Stepwise mutation of an antibody Fv against phosphoribosyl-ATP pyrophosphatase

The target is phosphoribosyl-ATP pyrophosphatase from Methanocella arvoryzae: MADVLDEVYAVIADRKVNPKEGSYTTSLYNHRKGIDKVLEKIGEESTELIIAAKNGGEKEIVSECADLFFHAMVLLAAKDIPFEKIKEEFERRRK

The starting Fv, with its heavy chain (HC) and light chain (LC) each numbered sequentially, is: VH: QVQLVQSGAEVKKPGASVKVSCKASGYTDIFLAIHWVRQAPGQGLEWMGRIALSFPNTKYAPRLQDRVTMTRDTSTSTVYMELSSLRSEDTAVYYCARSYYFTDELDYWGQGTTVTVSS VL: DVVMTQSPLSLPVTLGQPASISCKSSQSLILLGFSSFLNWFQQRPGQSPRRLIYETSVRASGVPDRFSGSGSGTDFTLKISRVEAEDVGVYYCMQNLLKPLTFGQGTRLEIK

Here is the predicted structure of the unmutated complex.
């Protein structure tokens, strides 16, 4: 059974092969800056998460963390790295 | 085609509240936000805040956060901005503007709603 | 809040001549080497603002190529290579790196 994160990643990956007009995710894959746009967003969301941790509450922290995870997943999909590789790495570290 | 249509002009007394609507059409993504920007007569632009269209996320300008509330009706793609405890300084044209939730680039603007606060 | 300062505030220009508007931010708008966080808007008399430039230098759809944006860090410029009568209005810069989003005070362009 796929959890919510697997489902989110699947949609992200699908937008790479099935572009959708008006989609934010498609706009990242087709951006004139290439992968650098995704890297820029990761930087922005990381900064917002730090600010939320210092000044915000649970809602703000959860929101900014989800935003960061989303863009990290876009990076993985853009590089053709299956989300399963992240799960495997965490499994390896549990030993 | 993207279009933002706002509710009509309002005249209010000091101390009252005003609620302005903005209906968005022609969009197809869940990662959109509506911003509110106001312009007092003869003045520049002031960002008031934004609300995500498809999920419960808002951000308000600190200067207005105690008096502004933004809500949405996802079934009609309509956003509302309510400003309470009105003062004469709140007399302005209120614009809604769209962006991707993540970029804040304000790519399309509504026609504006004039709010006049007079005693 | 990031303060955006435009100069000049009033810009009379002869028809057909170039125009240049400066926008300066109170802090750097560079994030990890990226400088894509400056936007320009045009407000014609009696109209809503219209996006001209986003990501510092990218023209929005339908904007004539006589408009160009440039800059980085704290220093940004909007240029109009040949001013036309339809360019009359107020021009605003806006930063979108940090919230609250903040605008410059505006530059009124007029034909003299």
């Amino acid at each position: 059974m796929a959890d919510v994160l697997d489902e989110v990643y699947a949609v992200i990956a699908d937008r790479k092969v099935n572009p959708k007009e008006g989609s934010y995710t498609t706009s990242l894959y087709n951006h004139r800056k290439g992968i650098d746009k995704v890297l820029e967003k990761i930087g922005e969301e990381s900064t917002e998460l730090i600010i939320a941790a210092k000044n915000g509450g649970e809602k703000e922290i959860v929101s900014e963390c989800a935003d960061l995870f989303f863009h990290a997943m876009v990076l993985l999909a853009a590089k053709d790295i299956p989300f399963e590789k992240i799960k495997e790495e965490f499994e390896r570290r549990r030993k | 085609q993207v279009q933002l249509v706002q509710s009509g002009a309002e005249v209010k007394k000091p101390g009252a509240s005003v609620k302005v609507s903005c209906k968005a059409s022609g969009y197809t993504d869940i990662f959109l936000a509506i911003h509110w920007v106001r312009q007092a007569p003869g003045q520049g632009l002031e960002w008031m805040g934004r609300i995500a269209l498809s999920f419960p996320n808002t951000k308000y300008a600190p200067r207005l956060q105690d008096r502004v509330t933004m809500t949405r009706d996802t079934s009609t793609s309509t956003v509302y901005m309510e400003l309470s405890s009105l003062r004469s300084e709140d007399t302005a044209v209120y614009y809604c503007a769209r962006s991707y939730y993540f970029t804040d680039e304000l790519d399309y603007w509504g026609q504006g709603t004039t709010v006049t606060v007079s005693s | 809040d990031v303060v955006m300062t435009q100069s000049p505030l009033s810009l009379p220009v002869t028809l057909g001549q170039p125009a240049s508007i400066s926008c300066k931010s109170s802090q750097s708008l560079i994030l990890l080497g990226f400088s894509s966080f400056l936007n320009w808007f045009q407000q014609r008399p009696g109209q809503s603002p219209r996006r001209l430039i986003y990501e510092t230098s990218v023209r929005a759809s339908g904007v004539p190529d006589r408009f160009s944006g440039s800059g980085s860090g704290t220093d940004f410029t909007l240029k109009i290579s040949r001013v036309e009568a339809e360019d009359v209005g107020v021009y605003y810069c806006m930063q979108n790196l940090l919230k609250p989003l903040t605008f410059g005070q505006g530059t009124r362009l007029e034909i003299k």

All structures here are computed, so every effect on binding is a prediction and not a measurement.

Step 1. LC L31F enlarges a leucine resting on target G43 and E44, and LC S36T adds a methyl group to a serine hydrogen-bonded to target K33. The variant comes out behind in the prediction, and the starting design remains the parent sequence. The phenylalanine also reaches target T47, but the threonine switches its bond to target E40 and LC F34 loses target L39. The added bulk may shift the seating of CDR-L1.

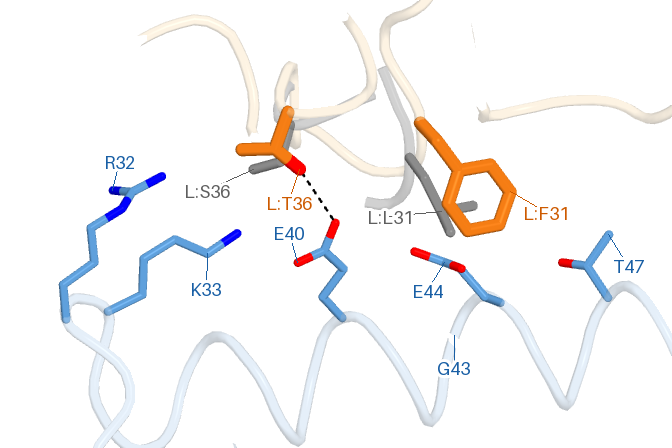
LC L31F and S36T, with old side chains in gray and new ones in orange, beside target K33, E40, G43, E44 and T47 in blue. Each close-up shows one of several predicted models, with close polar atoms joined by dashes; some don't hold up in repeat predictions, and the text doesn't count them.

Step 2. HC Y101H replaces a tyrosine that grazes target S63 and D67, while LC V58M lengthens a valine lying against target R32. The prediction puts the pair slightly behind, and it is dropped. The histidine hydrogen-bonds to target D67 and the methionine stays on target R32. Lost packing elsewhere, including LC F37 on target E40, may offset the new bond.

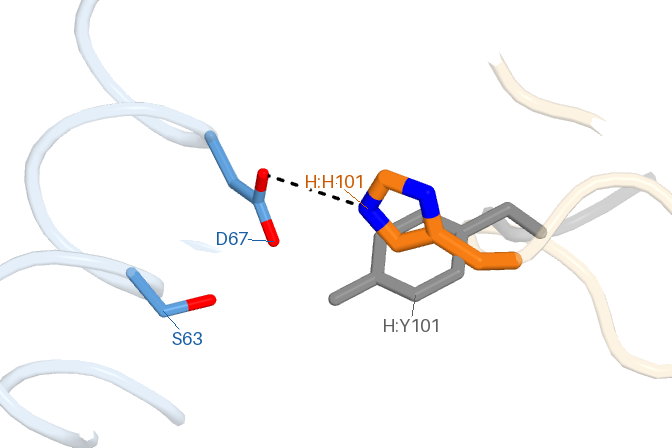
HC Y101H beside target S63 and D67.

Step 3. HC F31Y adds a hydroxyl to a ring touching target Y24 and F70. HC Y100M replaces a tyrosine that lies on target S23 and Y24 and bonds to the backbone of target G22. The result is about level with the parent sequence, which is retained. HC Y31 keeps only target F70 and HC M100 only target Y24, but new contacts between HC Y27 and target K20 may compensate.

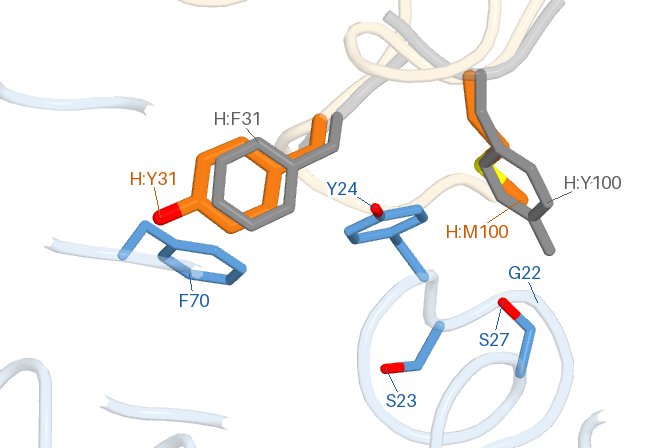
HC Y100M and F31Y with target G22, S23, Y24, S27 and F70.

Step 4. HC F31Y, at the ring against target Y24 and F70, is now paired with LC F37K, which replaces a phenylalanine resting on target E40. This design comes out ahead in the prediction and becomes the parent sequence. HC Y31 again keeps only target F70, while the lysine forms a salt bridge with target E44, despite the like charges of target K37 and K41 nearby. A positive side chain plausibly suits these glutamates, although neither mutation is tested alone.

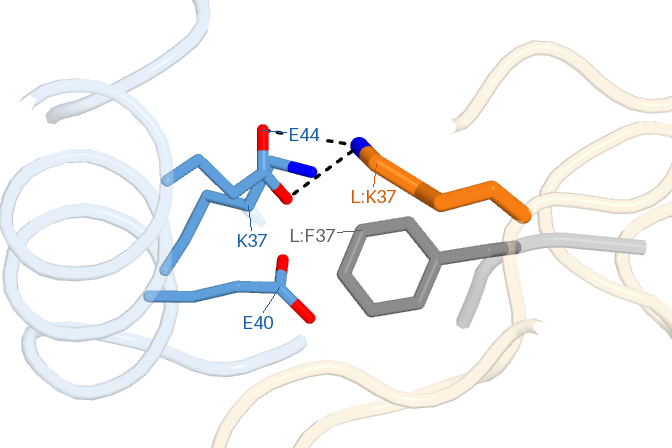
LC F37K among target K37, E40 and E44.

Step 5. HC Y31F and LC K37F revert the residues contacting target F70 and E44, respectively. With them, HC N57S shortens an asparagine bonded to target S63, and LC L98Q alters a residue with no lasting target contact. The prediction is essentially unchanged, and the parent sequence stands. The bond from HC 57 disappears, but the restored rings cover target Y24, F70, E40 and E44. The tie suggests that the lysine's salt bridge is not indispensable.

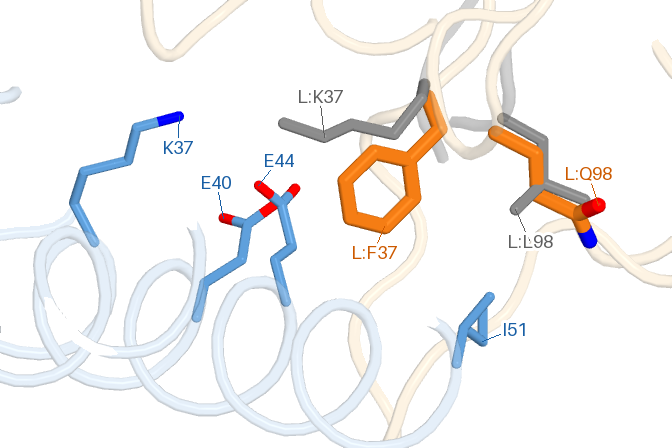
LC K37F and L98Q with target K37, E40, E44 and I51.

Step 6. HC D29I replaces an aspartate that touches target S23 and bonds to the backbone of target Y24, and LC F34V shrinks a ring lying on target L39 and E40. The variant falls far behind in the prediction and is discarded. No reliable binding arrangement emerges, so its contacts cannot be read. Losing a hydrogen-bond acceptor, a broad packing surface or both may be responsible.

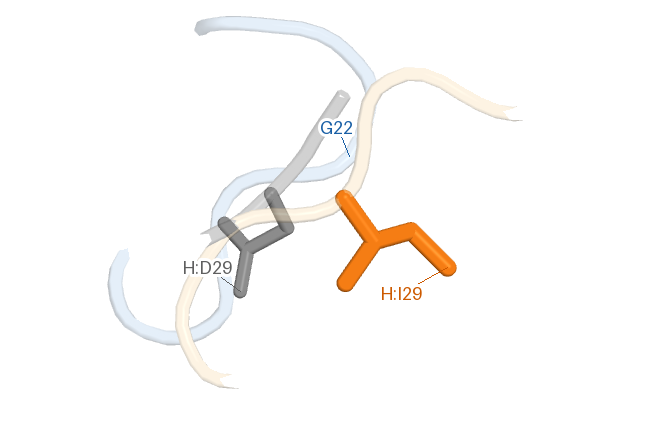
HC D29I near target G22, with the old binder laid onto the new pose.

Step 7. HC Y31F and Y100F remove hydroxyls from the rings on target F70 and on target G22 to Y24, respectively. LC K37Y replaces the lysine paired with target E44, and LC N96S changes a residue without a stable target contact. Together they come out behind, and none is kept. The new tyrosine bonds to target E40 and E44, while HC F100 keeps its packing without the bond to target G22. Losses elsewhere, such as LC F34 on target L39, may contribute, but no single mutation can be blamed.

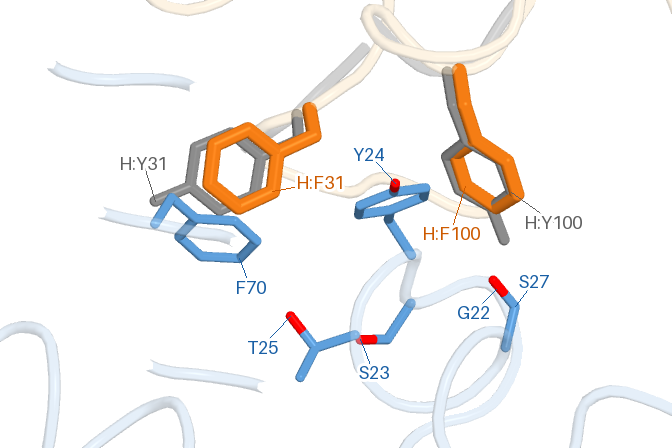
HC Y100F and Y31F beside target G22, S23, Y24 and F70.

Step 8. HC F102Q replaces a ring nestled among target Y24, D67, F70 and H71, and HC Y101L removes a tyrosine bonded to target S63. LC L31N changes a leucine on target E44 and T47, and LC S35K a serine bonded to target K33 and E40. The prediction leaves this design far behind the parent sequence, which stays. The Fv can no longer be placed with confidence. Loss of the aromatic packing of HC F102 is a likely cause, though the other mutations may share in it.

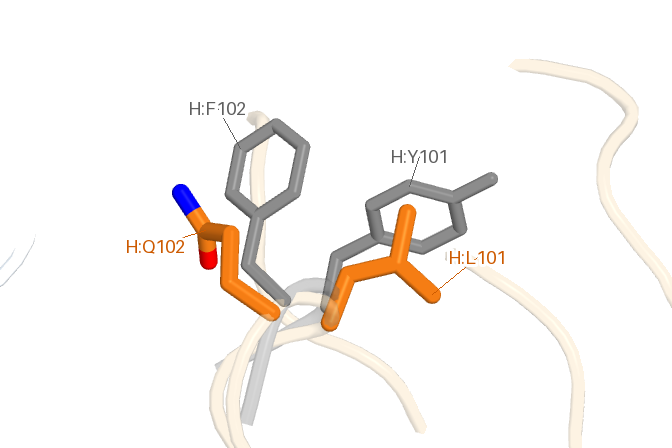
HC F102Q and Y101L, with the old binder laid onto the new pose and no target residue close enough to draw.

Step 9. HC Y100F removes the hydroxyl from the tyrosine that covers target G22 to Y24 and bonds to the G22 backbone, while LC L32N replaces a leucine on target G43. The pair comes out ahead in the prediction and is carried forward. The phenylalanine preserves the packing, the asparagine only brushes the target, and HC K59 gains a salt bridge with target E64. The hydroxyl's bond appears dispensable, and the new bridge may help, but the local contacts do not explain the gain.

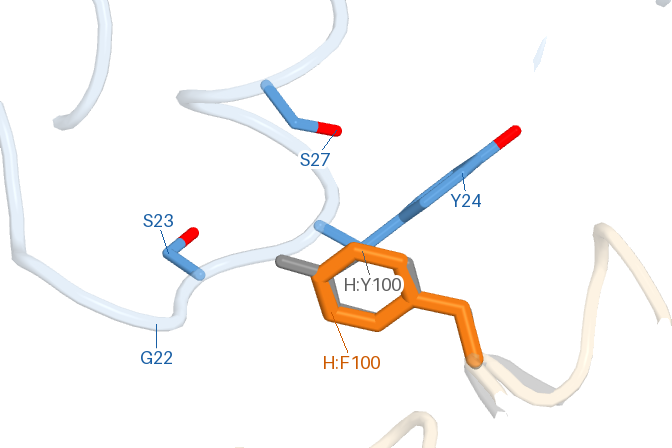
HC Y100F against target G22, S23, Y24 and S27.

Step 10. HC D107P and LC T56D alter CDR-H3 and CDR-L2 residues that make no persistent contact with the target. This variant ends up behind and is set aside. Neither new residue engages the target, yet HC K59 loses its bridge to target E64 and LC E55 its bond to target H31. Any effect is probably indirect, perhaps through loop shape.

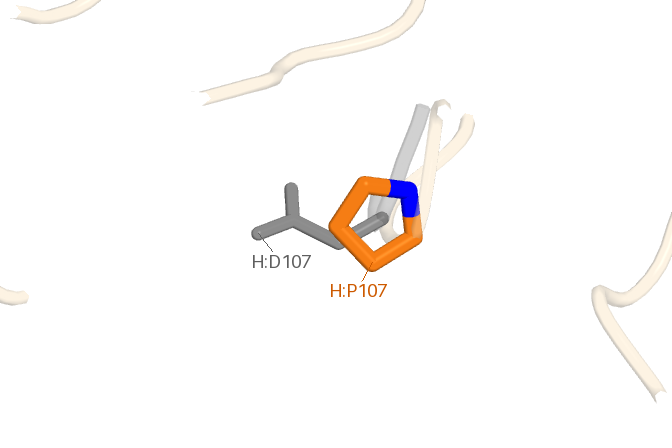
HC D107P, with no target residue near enough to be shown.

Step 11. HC D107P, at the same noncontacting position, is combined with LC S36G, which removes a serine bonded to target K33 in the current parent sequence. The two designs are about even in the prediction, so nothing is adopted. Neither new residue holds a target contact, and the bridge to target E64 is again lost. New contacts of HC Y27 with target K20 and E21 may balance this.

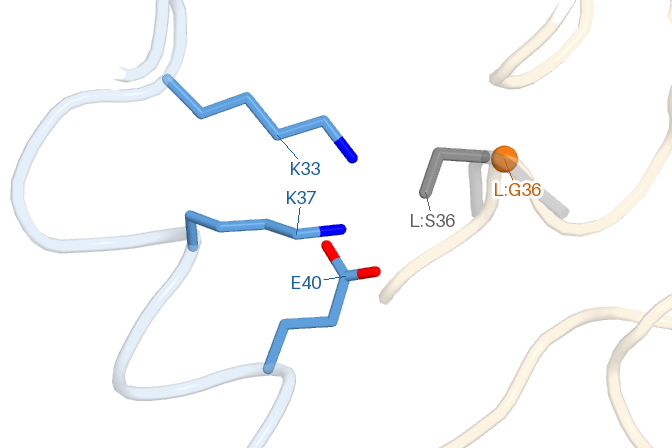
LC S36G near target K33, K37 and E40.

Step 12. HC T103D puts a charge in place of a threonine that skims target Y24. It comes with LC S36G, at the serine bonded to target K33, and with HC D107P and LC T56D, both at noncontacting positions. The combination edges slightly ahead in the prediction, and all four enter the parent sequence. HC D103 forms salt bridges with target K37 and K41, while the other new residues make little or no contact. Since those three brought no gain in steps 10 and 11, the aspartate is the likeliest contributor, though it is not isolated.

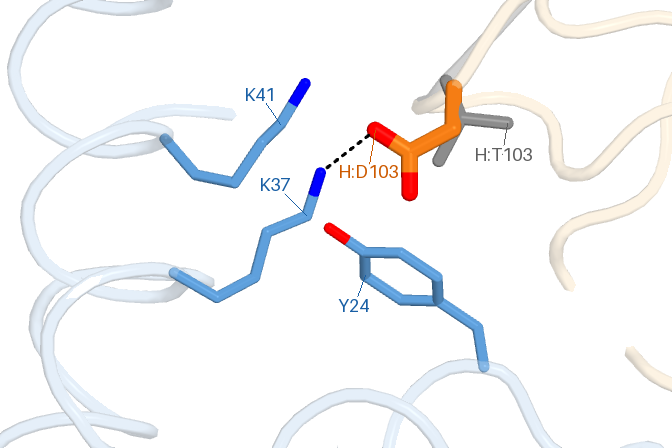
HC T103D with target Y24, K37 and K41.

Step 13. HC Y31P removes the ring on target Y24 and F70, and LC E55Q neutralizes a glutamate that bonds to target H31 and pairs with target R32. In the prediction the variant lands far behind, and it is rejected. The proline makes no lasting contact, and the glutamine hydrogen-bonds to both partners but cannot form the salt bridge. Lost aromatic packing, a constrained backbone and the missing charge could each contribute.

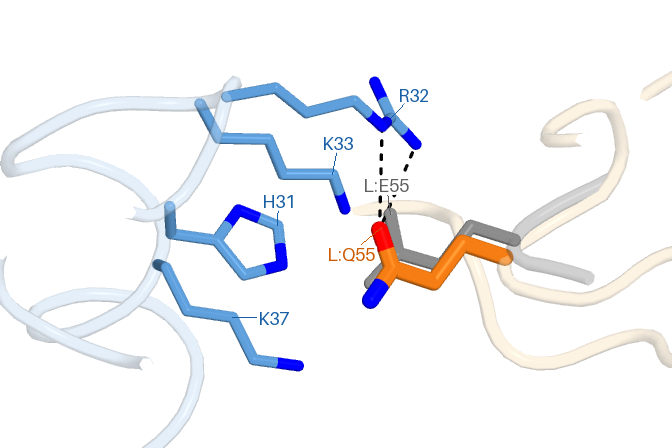
LC E55Q beside target H31, R32, K33 and K37.

Step 14. HC P56D replaces a proline with no regular target partner, and LC N32L reverts an asparagine now bonded to the backbone of target G43. The outcome is a near tie, leaving the parent sequence in place. The aspartate pairs with target K59, and the leucine rests on target G43. LC 32 seems to tolerate either residue, and the added salt bridge brings no evident benefit.

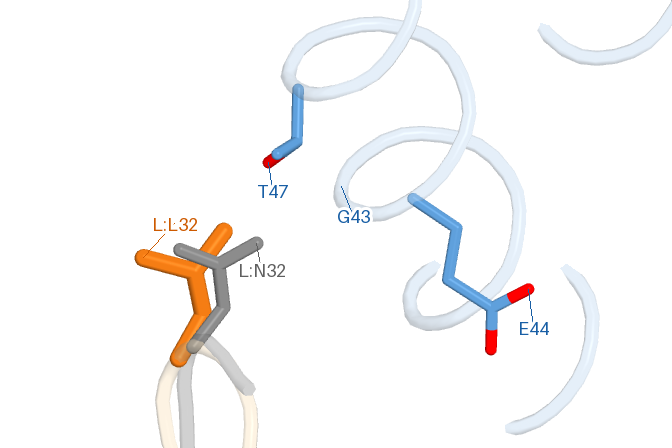
LC N32L with target G43, E44 and T47.

Step 15. HC N57Y enlarges the asparagine bonded to target S63, and HC D103I replaces the aspartate bridging target K37 and K41. These mutations come out slightly behind and are not retained. The tyrosine lies against target K59 and S63, and the isoleucine against target Y24. The new packing apparently does not quite repay the lost polar interactions.

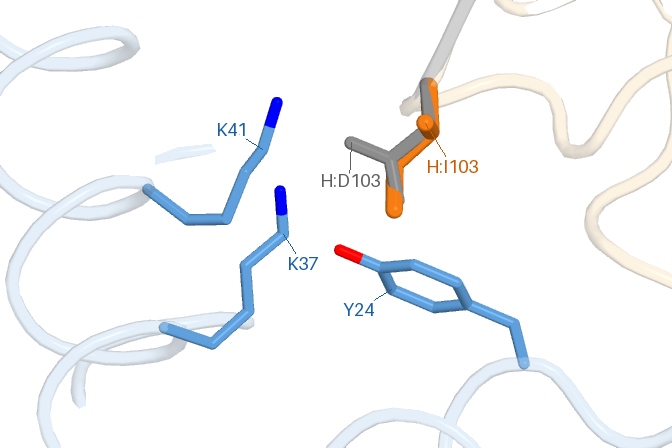
HC D103I near target Y24, K37 and K41.

Step 16. HC F100M replaces the ring spanning target G22, S23, Y24 and S27, and LC L98N changes a leucine in faint contact with target E48. The prediction places the variant slightly behind, so the parent sequence holds. The methionine touches only target Y24, and the asparagine has no settled partner. A flexible chain may cover this patch less well than a ring, although step 3 suggests that the cost is small.

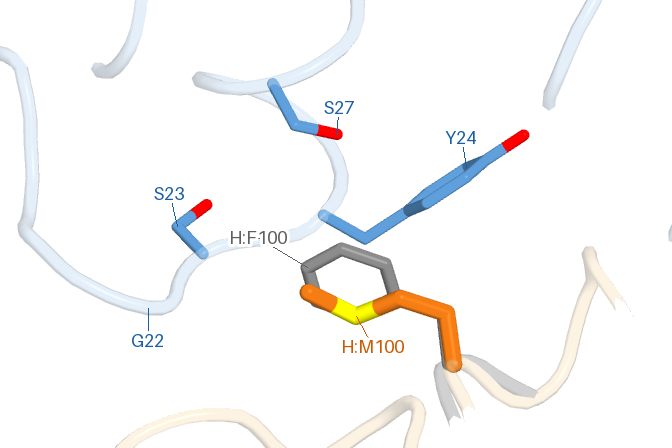
HC F100M beside target G22, S23, Y24 and S27.

Step 17. HC F100Y restores the hydroxyl to the ring on target G22 to Y24 and S27, and LC V58W enlarges the valine against target R32. The pair comes out behind in the prediction and is not adopted. The tyrosine regains its bond to target G22 and the tryptophan stays on target R32, but LC E55 loses target H31 and LC F34 loses target D36. The bulky indole may disturb its neighbors, and a cost from the hydroxyl would also agree with step 9.

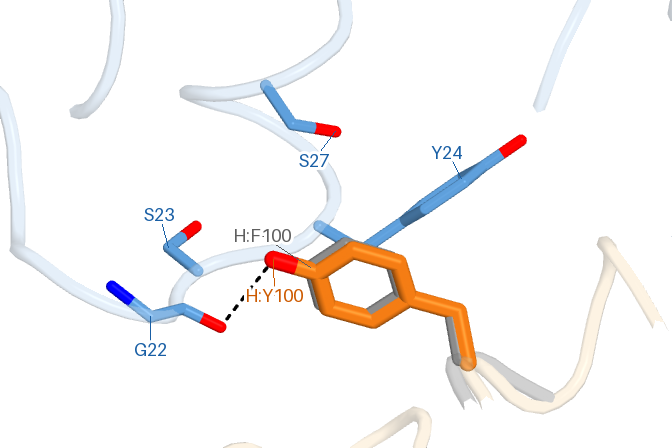
HC F100Y with target G22, S23, Y24 and S27.

The best design is that of step 12, which carries HC F31Y, Y100F, T103D and D107P with LC L32N, S36G, F37K and T56D. It comes out far ahead of the starting design in the prediction, with a confidently modeled interface. Its sequence is: VH: QVQLVQSGAEVKKPGASVKVSCKASGYTDIYLAIHWVRQAPGQGLEWMGRIALSFPNTKYAPRLQDRVTMTRDTSTSTVYMELSSLRSEDTAVYYCARSFYFDDELPYWGQGTTVTVSS VL: DVVMTQSPLSLPVTLGQPASISCKSSQSLILNGFSGKLNWFQQRPGQSPRRLIYEDSVRASGVPDRFSGSGSGTDFTLKISRVEAEDVGVYYCMQNLLKPLTFGQGTRLEIK

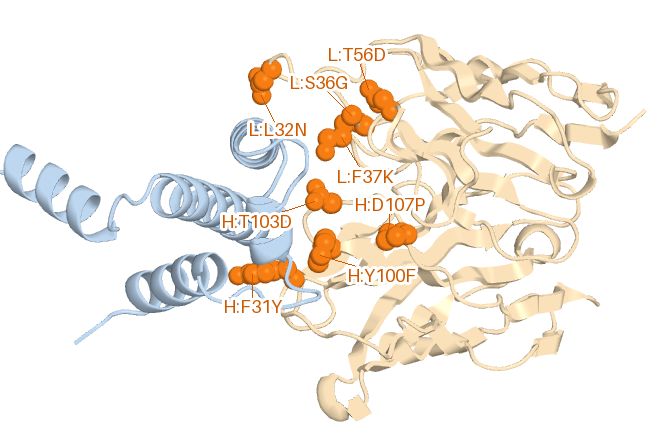
The final complex, with the target in pale blue, the binder in pale orange and side chains that differ from the start as orange spheres.

Against this target, the predictions favor aromatic rings gathered around target Y24. HC F102 sits among target Y24, D67, F70 and H71, tyrosine or phenylalanine serves at HC 31, and phenylalanine appears preferable at HC 100, over target G22 to Y24 and S27. Short polar side chains flank these rings, with HC D29 bonding to the backbone of target Y24 and HC N57 to target S63. LC F34 supplies a further ring against target D36, L39 and E40.

The predictions also favor complementary charge: aspartate at HC 103 for target K37 and K41, glutamate at LC 55 for target R32 and, less certainly, lysine at LC 37 for target E40 and E44. The largest predicted losses accompany replacement of HC D29 with LC F34, of HC Y31 with LC E55, and of HC F102 with three other contacts, so these residues are best preserved even though their separate contributions are unresolved. Larger side chains at LC 31 and LC 58 appear only in designs that fall behind and are best avoided, as is trading established packing for an extra hydrogen bond.